Q: The target is phosphohistidine phosphatase SixA from Chromatiales.

Target sequence: MDLLIIRHAAAENREEFARLGRPDSERPLTRRGIDRMQMAARGLTTMALPIERLVSSPAVRAMQTAEIVAPALECREIESEGVFAPETPVNLAVEWLRKQPRVEGMAVVGHEPHIGQLAETLIAGRPGGNMPMKKGGMMLVRFDNAIGYGSGKLVWALPPAVLRALAD

Starting minibinder: MSEEELKKKVKEIIDMFKFLLENAKDPSSFEKVIIVGNFPRKQEILLQQAIQKLFKKKGFDPSAIIVFDYKSLSKEDLREILKEVTR

This is the structural model for those sequences.
């Protein structure tokens, strides 16, 4: 099974948005973040990854990013899962993944530092703070066997500039 | 990109592989890994050499990791490389 880990695109400034009195979970992507992510999604299309499920953090900025990449992944539906929300324990995301029916590929949209720690936990068995992802960046992790702690292989990590360079 | 930003990016990548290699259960976990970035040719060579030394120390194939400046490749060549690695 392949797991495509995606960091949400550039969002509005946290402090400026907080002044509106709205919860941080509602903080949306910037116009520039949307435009750049659309170009990265065009690059992603050219890779023809066999993704069957697209799962996102429930935060608006993550769901918006998932909506942008969904056509590139040929996913009609976007699932929302709280285990990928910011500041949730990483082990809950690992346990959720372990319970899923095996598919050829799944994509998840999340937040730093959570997704970097998730990737480290899946590949190395524990978080370490050494796998930061840029906004709009992606990482592919492969599982030859069951998903678990230290059972994943890093296939590639692509910054968003490389994804955009792939676009037609 | 400033010289300081480039050094930080290179260090982050090296630290990432040090962490992964120290904790990997299976050496084959890194059989085919590609890092693609925007690196000056000199830093690309140095980064590739440093990563290959780390892998060799752990018994991995030194050719399993490829680091290059994506701007030195055509779109078609970059797509073909990524398709092959993902296969």
């Amino acid at each position: 099974m392949d797991l495509l880990i995606i960091r949400h695109a550039a969002a509005e400034n946290r402090e400026e948005f907080a002044r509106l009195g709205r919860p941080d979970s509602e903080r949306p992507l910037t116009r520039r973040g949307i435009d750049r992510m659309q170009m990265a999604a065009r690059g992603l299309t050219t890779m023809a990854l066999p993704i069957e499920r697209l799962v996102s953090s429930p935060a608006v900025r993550a769901m918006q990013t998932a909506e942008i990449v969904a056509p590139a992944l040929e996913c009609r539906e976007i699932e929302s899962e709280g285990v990928f929300a910011p500041e949730t324990p990483v082990n809950l995301a690992v346990e959720w993944l372990r319970k899923q029916p095996r598919v050829e590929g799944m994509a998840v949209v999340g937040h730093e530092p959570h997704i970097g720690q998730l990737a480290e936990t899946l590949i190395a068995g524990r978080p370490g703070g050494n796998m930061p992802m840029k906004k709009g960046g992606m990482m592919l992790v492969r599982f030859d066997n069951a998903i678990g702690y230290g059972s994943g292989k890093l296939v590639w990590a692509l910054p968003p500039a490389v994804l955009r360079a792939l676009a037609d | 990109m400033s010289e300081e930003e480039l050094k930080k990016k290179v260090k982050e990548i090296i630290d990432m592989f040090k962490f992964l290699l120290e904790n990997a259960k299976d050496p084959s976990s890194f059989e085919k890994v590609i890092i693609v970035g925007n690196f000056p040719r000199k830093q690309e060579i140095l980064l590739q050499q440093a990563i290959q030394k780390l892998f060799k120390k752990k018994g991995f194939d030194p050719s399993a990791i490829i680091v290059f400046d994506y701007k030195s490749l055509s779109k078609e060549d970059l797509r073909e490389i990524l398709k092959e690695v993902t296969r």

A: All structures and binding effects discussed here are computed, not measured in a laboratory.

Q: I'm thinking about L20→F, R79→A and T86→I for the binder. Worth it?

A: Probably not; predicted binding falls sharply, with no reliable placement on the target. Originally, L20 touches the target's I123 and M131, R79 forms a salt bridge with its D168, and T86 hydrogen-bonds to its W156. Phenylalanine may crowd the first site, while alanine and isoleucine remove polar groups, but these effects cannot be separated.

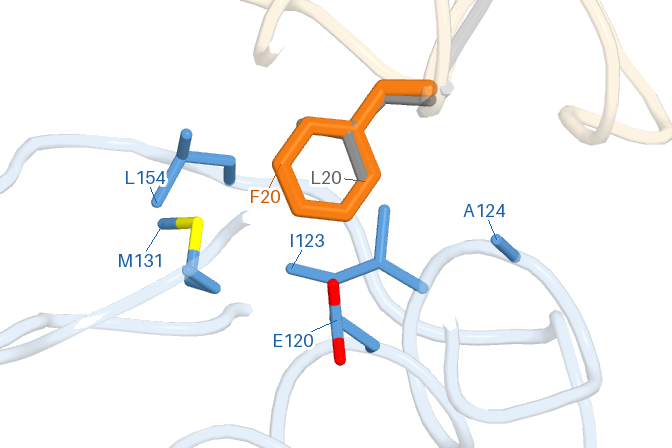
Binder mutation L20→F beside target I123 and M131, with the old side chain gray, the new one orange and target residues blue. Only one of the repeated predictions is pictured each time, with dashes for its possible hydrogen bonds; the description keeps to bonds found in a majority of the models.

Q: Do K9→I and L82→E tend to improve or spoil binding?

A: They are predicted to spoil it badly, again leaving no dependable complex. The binder's K9 has no steady partner, but its L82 rests against the target's M47, L158 and L166. Putting a charge into that hydrophobic patch is the likelier cause.

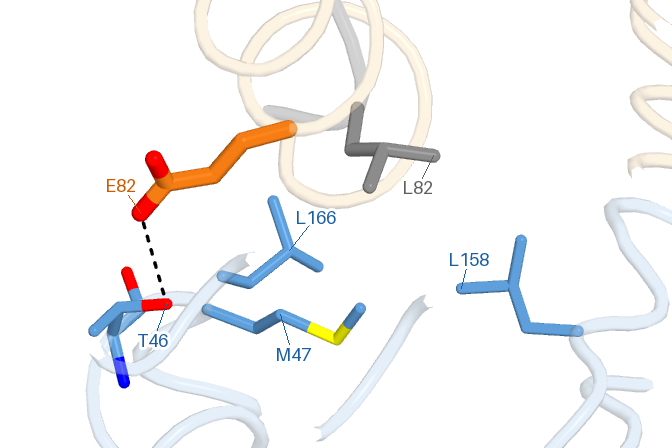
Binder mutation L82→E with target M47, L158 and L166.

Q: How do S29→Q and I35→V change affinity?

A: They raise predicted affinity greatly, and this design becomes the current lead. In a binder loop, S29 only grazes the target. The longer glutamine hydrogen-bonds to the target backbone at I123, G150 and G152 and lies against K153. Position 35 has no steady contact either way, so glutamine plausibly drives the gain, though it is not tested alone.

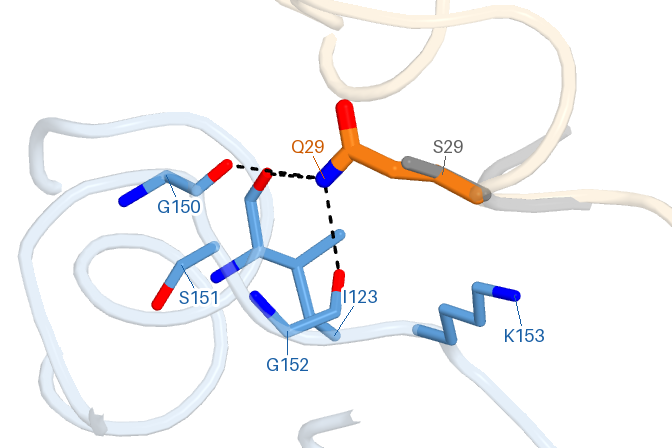
Binder mutation S29→Q with target I123, G150, G152 and K153.

Q: If the current lead carried V36→I, Y70→E and T86→Q, would it lose grip?

A: Yes, its predicted grip loosens, so they are dropped. On the binder's strand, position 36 loses the target's L158, and replacing the Y70 ring gives up the target's A165. Q86 keeps threonine's hydrogen bonds and adds contact with target L49, which casts suspicion on the other two mutations.

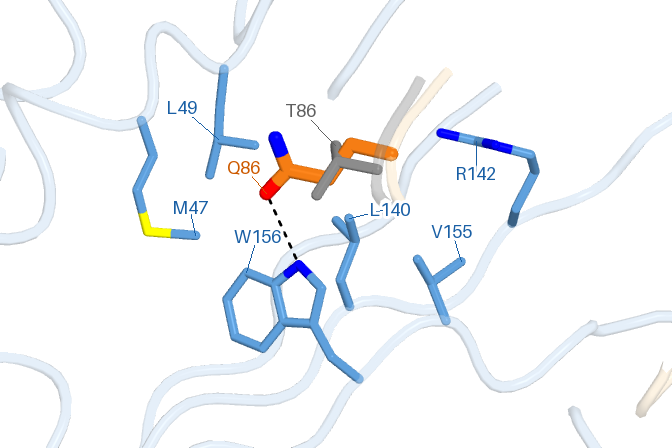
Binder mutation T86→Q with target L49, R142 and W156.

Q: Are R79→K and V85→A worth making?

A: Not for binding; little change is expected, and the current lead stays. Lysine loses arginine's hydrogen bond to the target's L166 backbone but keeps the salt bridge to D168, which may be enough. The binder's position 85 only skims the target with either side chain.

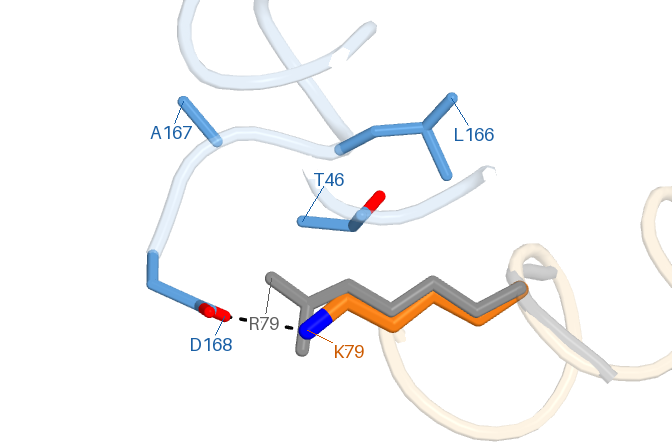
Binder mutation R79→K with target T46, L166 and D168.

Q: Do A50→E and T86→Q improve or spoil binding?

A: Neither, by prediction, so they are not kept. Position 50, in the binder's second helix, has no steady target contact. Q86 preserves the hydrogen bonds to the target's R142 and W156 and adds one to its M47 backbone, without evident benefit. Glutamine seems tolerated here.

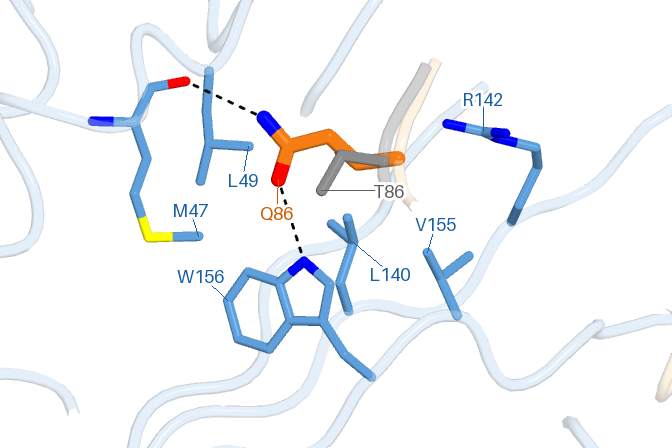
Binder mutation T86→Q with target M47, R142 and W156.

Q: What do L78→I, V85→A and R87→K do to affinity?

A: They probably leave it about unchanged, and the current lead stands. Like leucine, I78 meets the target's L166. A85 stays peripheral, and the backbone of K87 hydrogen-bonds to the target's R142. Small gains and losses elsewhere may cancel.

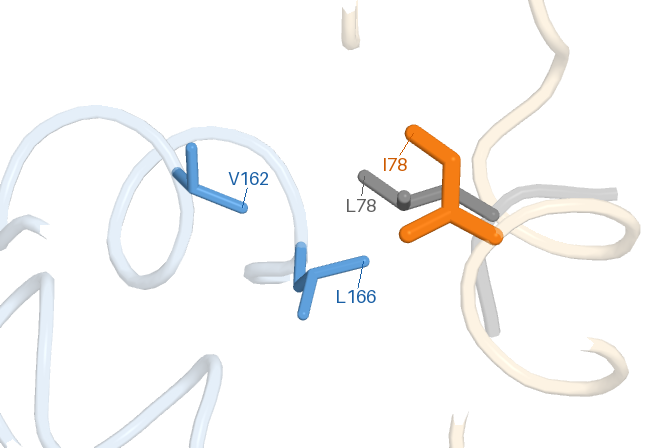
Binder mutation L78→I with target V162 and L166.

Q: Would a design with F19→Y, K75→L and R79→S lose grip?

A: Yes, its predicted grip loosens drastically, and no trustworthy complex emerges. In the current lead, F19 nestles among target residues including A124, R126 and P127, where an added hydroxyl may not fit. K75 and R79 hold the target's tail, A167 and D168, through polar bonds that leucine and serine are unlikely to replace. Any of the three could be responsible.

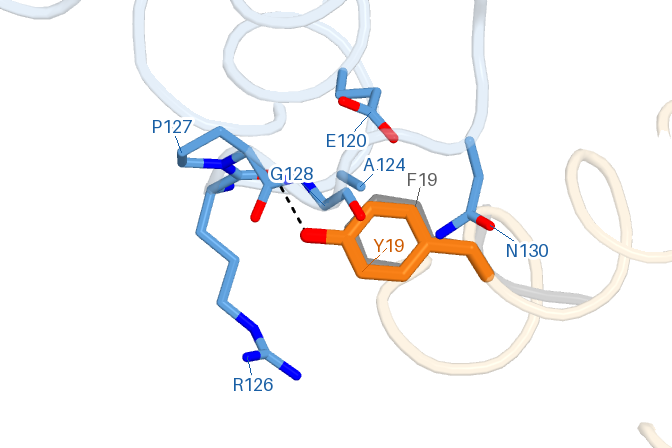
Binder mutation F19→Y with target E120, A124, R126 and P127.

Q: Is it worth trying F30→L, I34→V and R79→K?

A: Not for binding; the prediction is about level, so none is adopted. The binder's positions 30 and 34 make slight contact at most, before and after. K79 lets go of the target's L166 but retains T46 and the D168 salt bridge, again suggesting that the charge pair matters more.

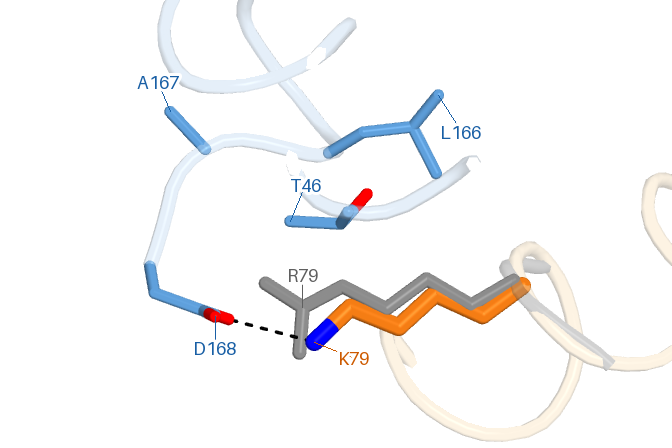
Binder mutation R79→K with target T46, L166 and D168.

Q: Do Y70→A, D77→E and R79→K help or harm binding?

A: They are predicted to harm it and are discarded. A70 still touches the target's V162 but cannot reach A165, while position 77 has no steady contact. This time K79 also loses the salt bridge to target D168. Since lysine is tolerated in other designs, the missing ring is a reasonable suspect, perhaps alongside that lost bridge.

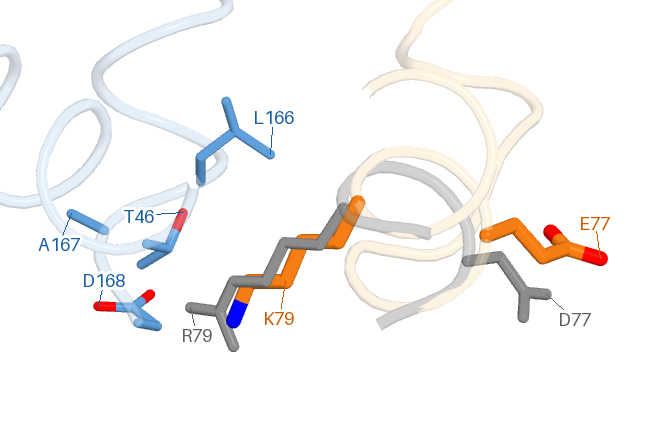
Binder mutations R79→K and D77→E with target T46, L166 and D168.

Q: How do M16→G and G37→L affect affinity?

A: They probably lower it, so the current lead remains. The binder's M16 lies against the target's N130 and M131. Glycine removes most of that contact and may also destabilize the first helix. L37 adds bulk to the binder's strand without finding a steady partner.

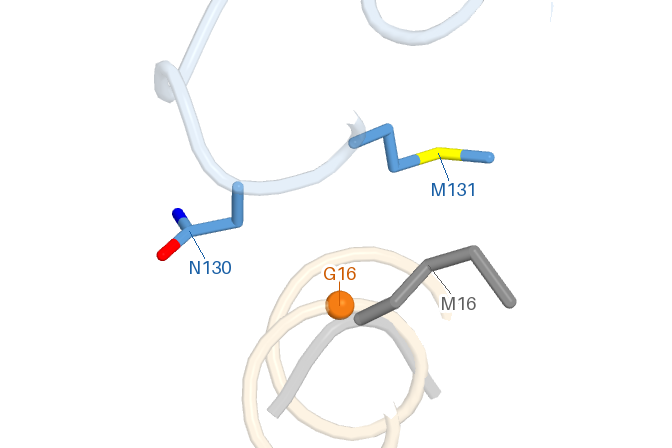
Binder mutation M16→G with target N130 and M131.

Q: If V33→A, I34→V and V85→A were made, would the binder lose grip?

A: No, its predicted grip tightens, and this design becomes the current lead. A33 settles against the target's L154, which valine only brushed. The backbone of V34 hydrogen-bonds to target V155 and A157, and that of V36 to A157, while A85 stays marginal. A few contacts around the binder's first helix are lost. Smaller side chains may let the two strands pair more closely. I34→V and V85→A each appeared in neutral designs, so V33→A or the combination may be responsible.

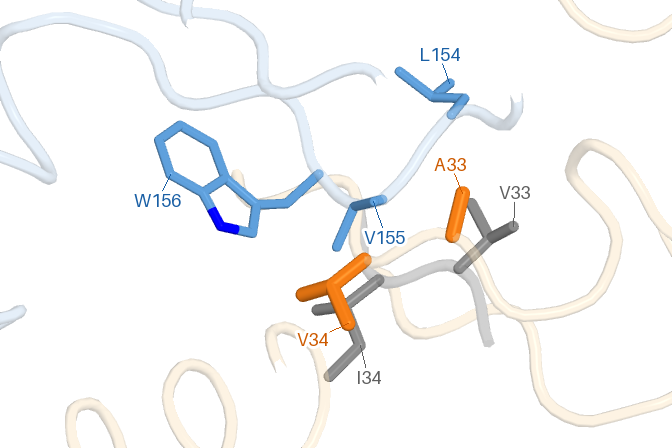
Binder mutations I34→V and V33→A with target L154, V155 and W156.

Q: Are A24→V, V36→I and G37→L worth adding?

A: Probably not; binding is predicted to fall, so they are left out. The binder's position 24 shifts from target A124 to I123. I36 keeps its hydrophobic contacts but loses the backbone bond to target A157, and L37 again finds no partner. Extra bulk may disturb the strand pairing.

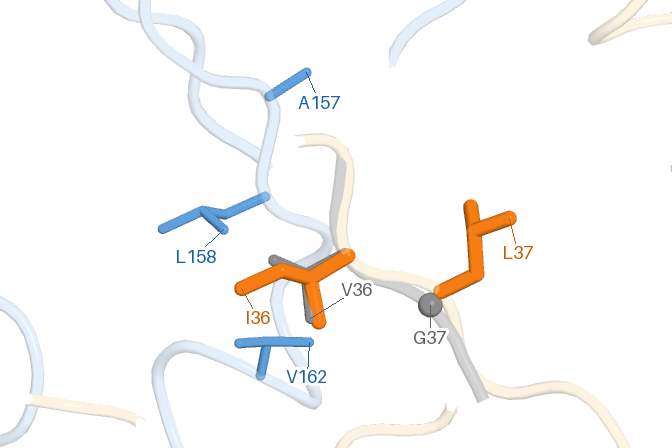
Binder mutations V36→I and G37→L with target A157, L158 and V162.

Q: Do Y70→E and L78→I improve or spoil binding?

A: They are predicted to spoil it and are not carried forward. The binder's Y70 covers the target's A161, V162 and A165, a nonpolar helix face that glutamate hardly reaches. I78 keeps the target's L166, though the binder's L82 loses it. L78→I was tolerated earlier, so losing the ring is the likelier cause.

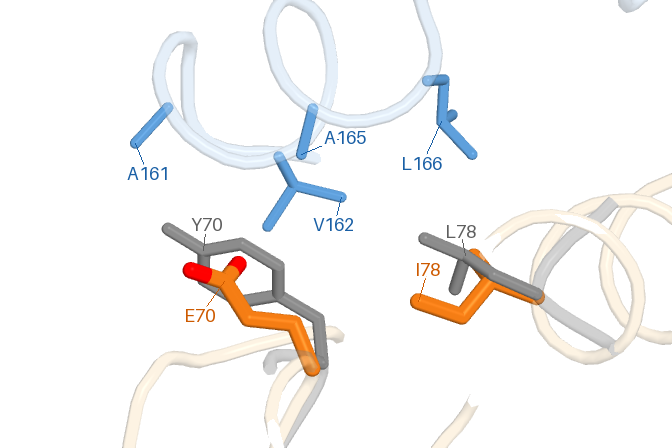
Binder mutations Y70→E and L78→I with target A161, V162, A165 and L166.

Q: How do M16→G, G37→L and L78→I change affinity?

A: They lower predicted affinity steeply, so the current lead holds. G16 largely gives up the target's M131, and the binder's F19 loses target N130. L37 still has no partner, and I78 keeps target L166. The contacts do not explain why the drop exceeds the earlier one with M16→G and G37→L.

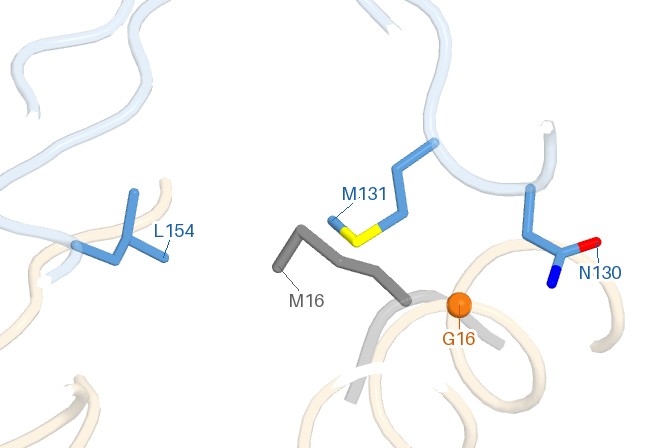
Binder mutation M16→G with target N130, M131 and L154.

Q: Which design comes out best?

A: The one carrying S29→Q, V33→A, I34→V, I35→V and V85→A, predicted to bind far better than the start.

Final sequence: MSEEELKKKVKEIIDMFKFLLENAKDPSQFEKAVVVGNFPRKQEILLQQAIQKLFKKKGFDPSAIIVFDYKSLSKEDLREILKEATR

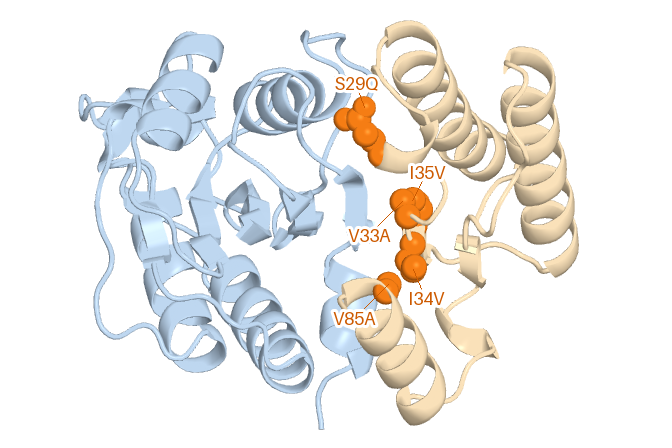
The whole final complex, with the target pale blue, the binder pale orange and side chains that differ from the start as orange spheres.

Q: What does this target want from a binder?

A: The predictions favor hydrophobic side chains at binder positions 16, 19 and 20, facing the target from I123 to M131, and a glutamine at 29 that reaches the target's backbone. Small residues at 33, 34 and 36 seem to suit pairing with the target strand from L154 to L158. Tyrosine at 70 and aliphatic residues at 78 and 82 cover the nonpolar surface around target V162 and L166. Lysine at 75 and a positive charge at 79 hold the target's tail, and threonine or glutamine at 86 bonds to its W156.

Although mutations were always tested in groups, the predictions argue against glycine at 16, added bulk at 36 and 37, losing the ring at 70, an acid at 82 and removing the charge at 79.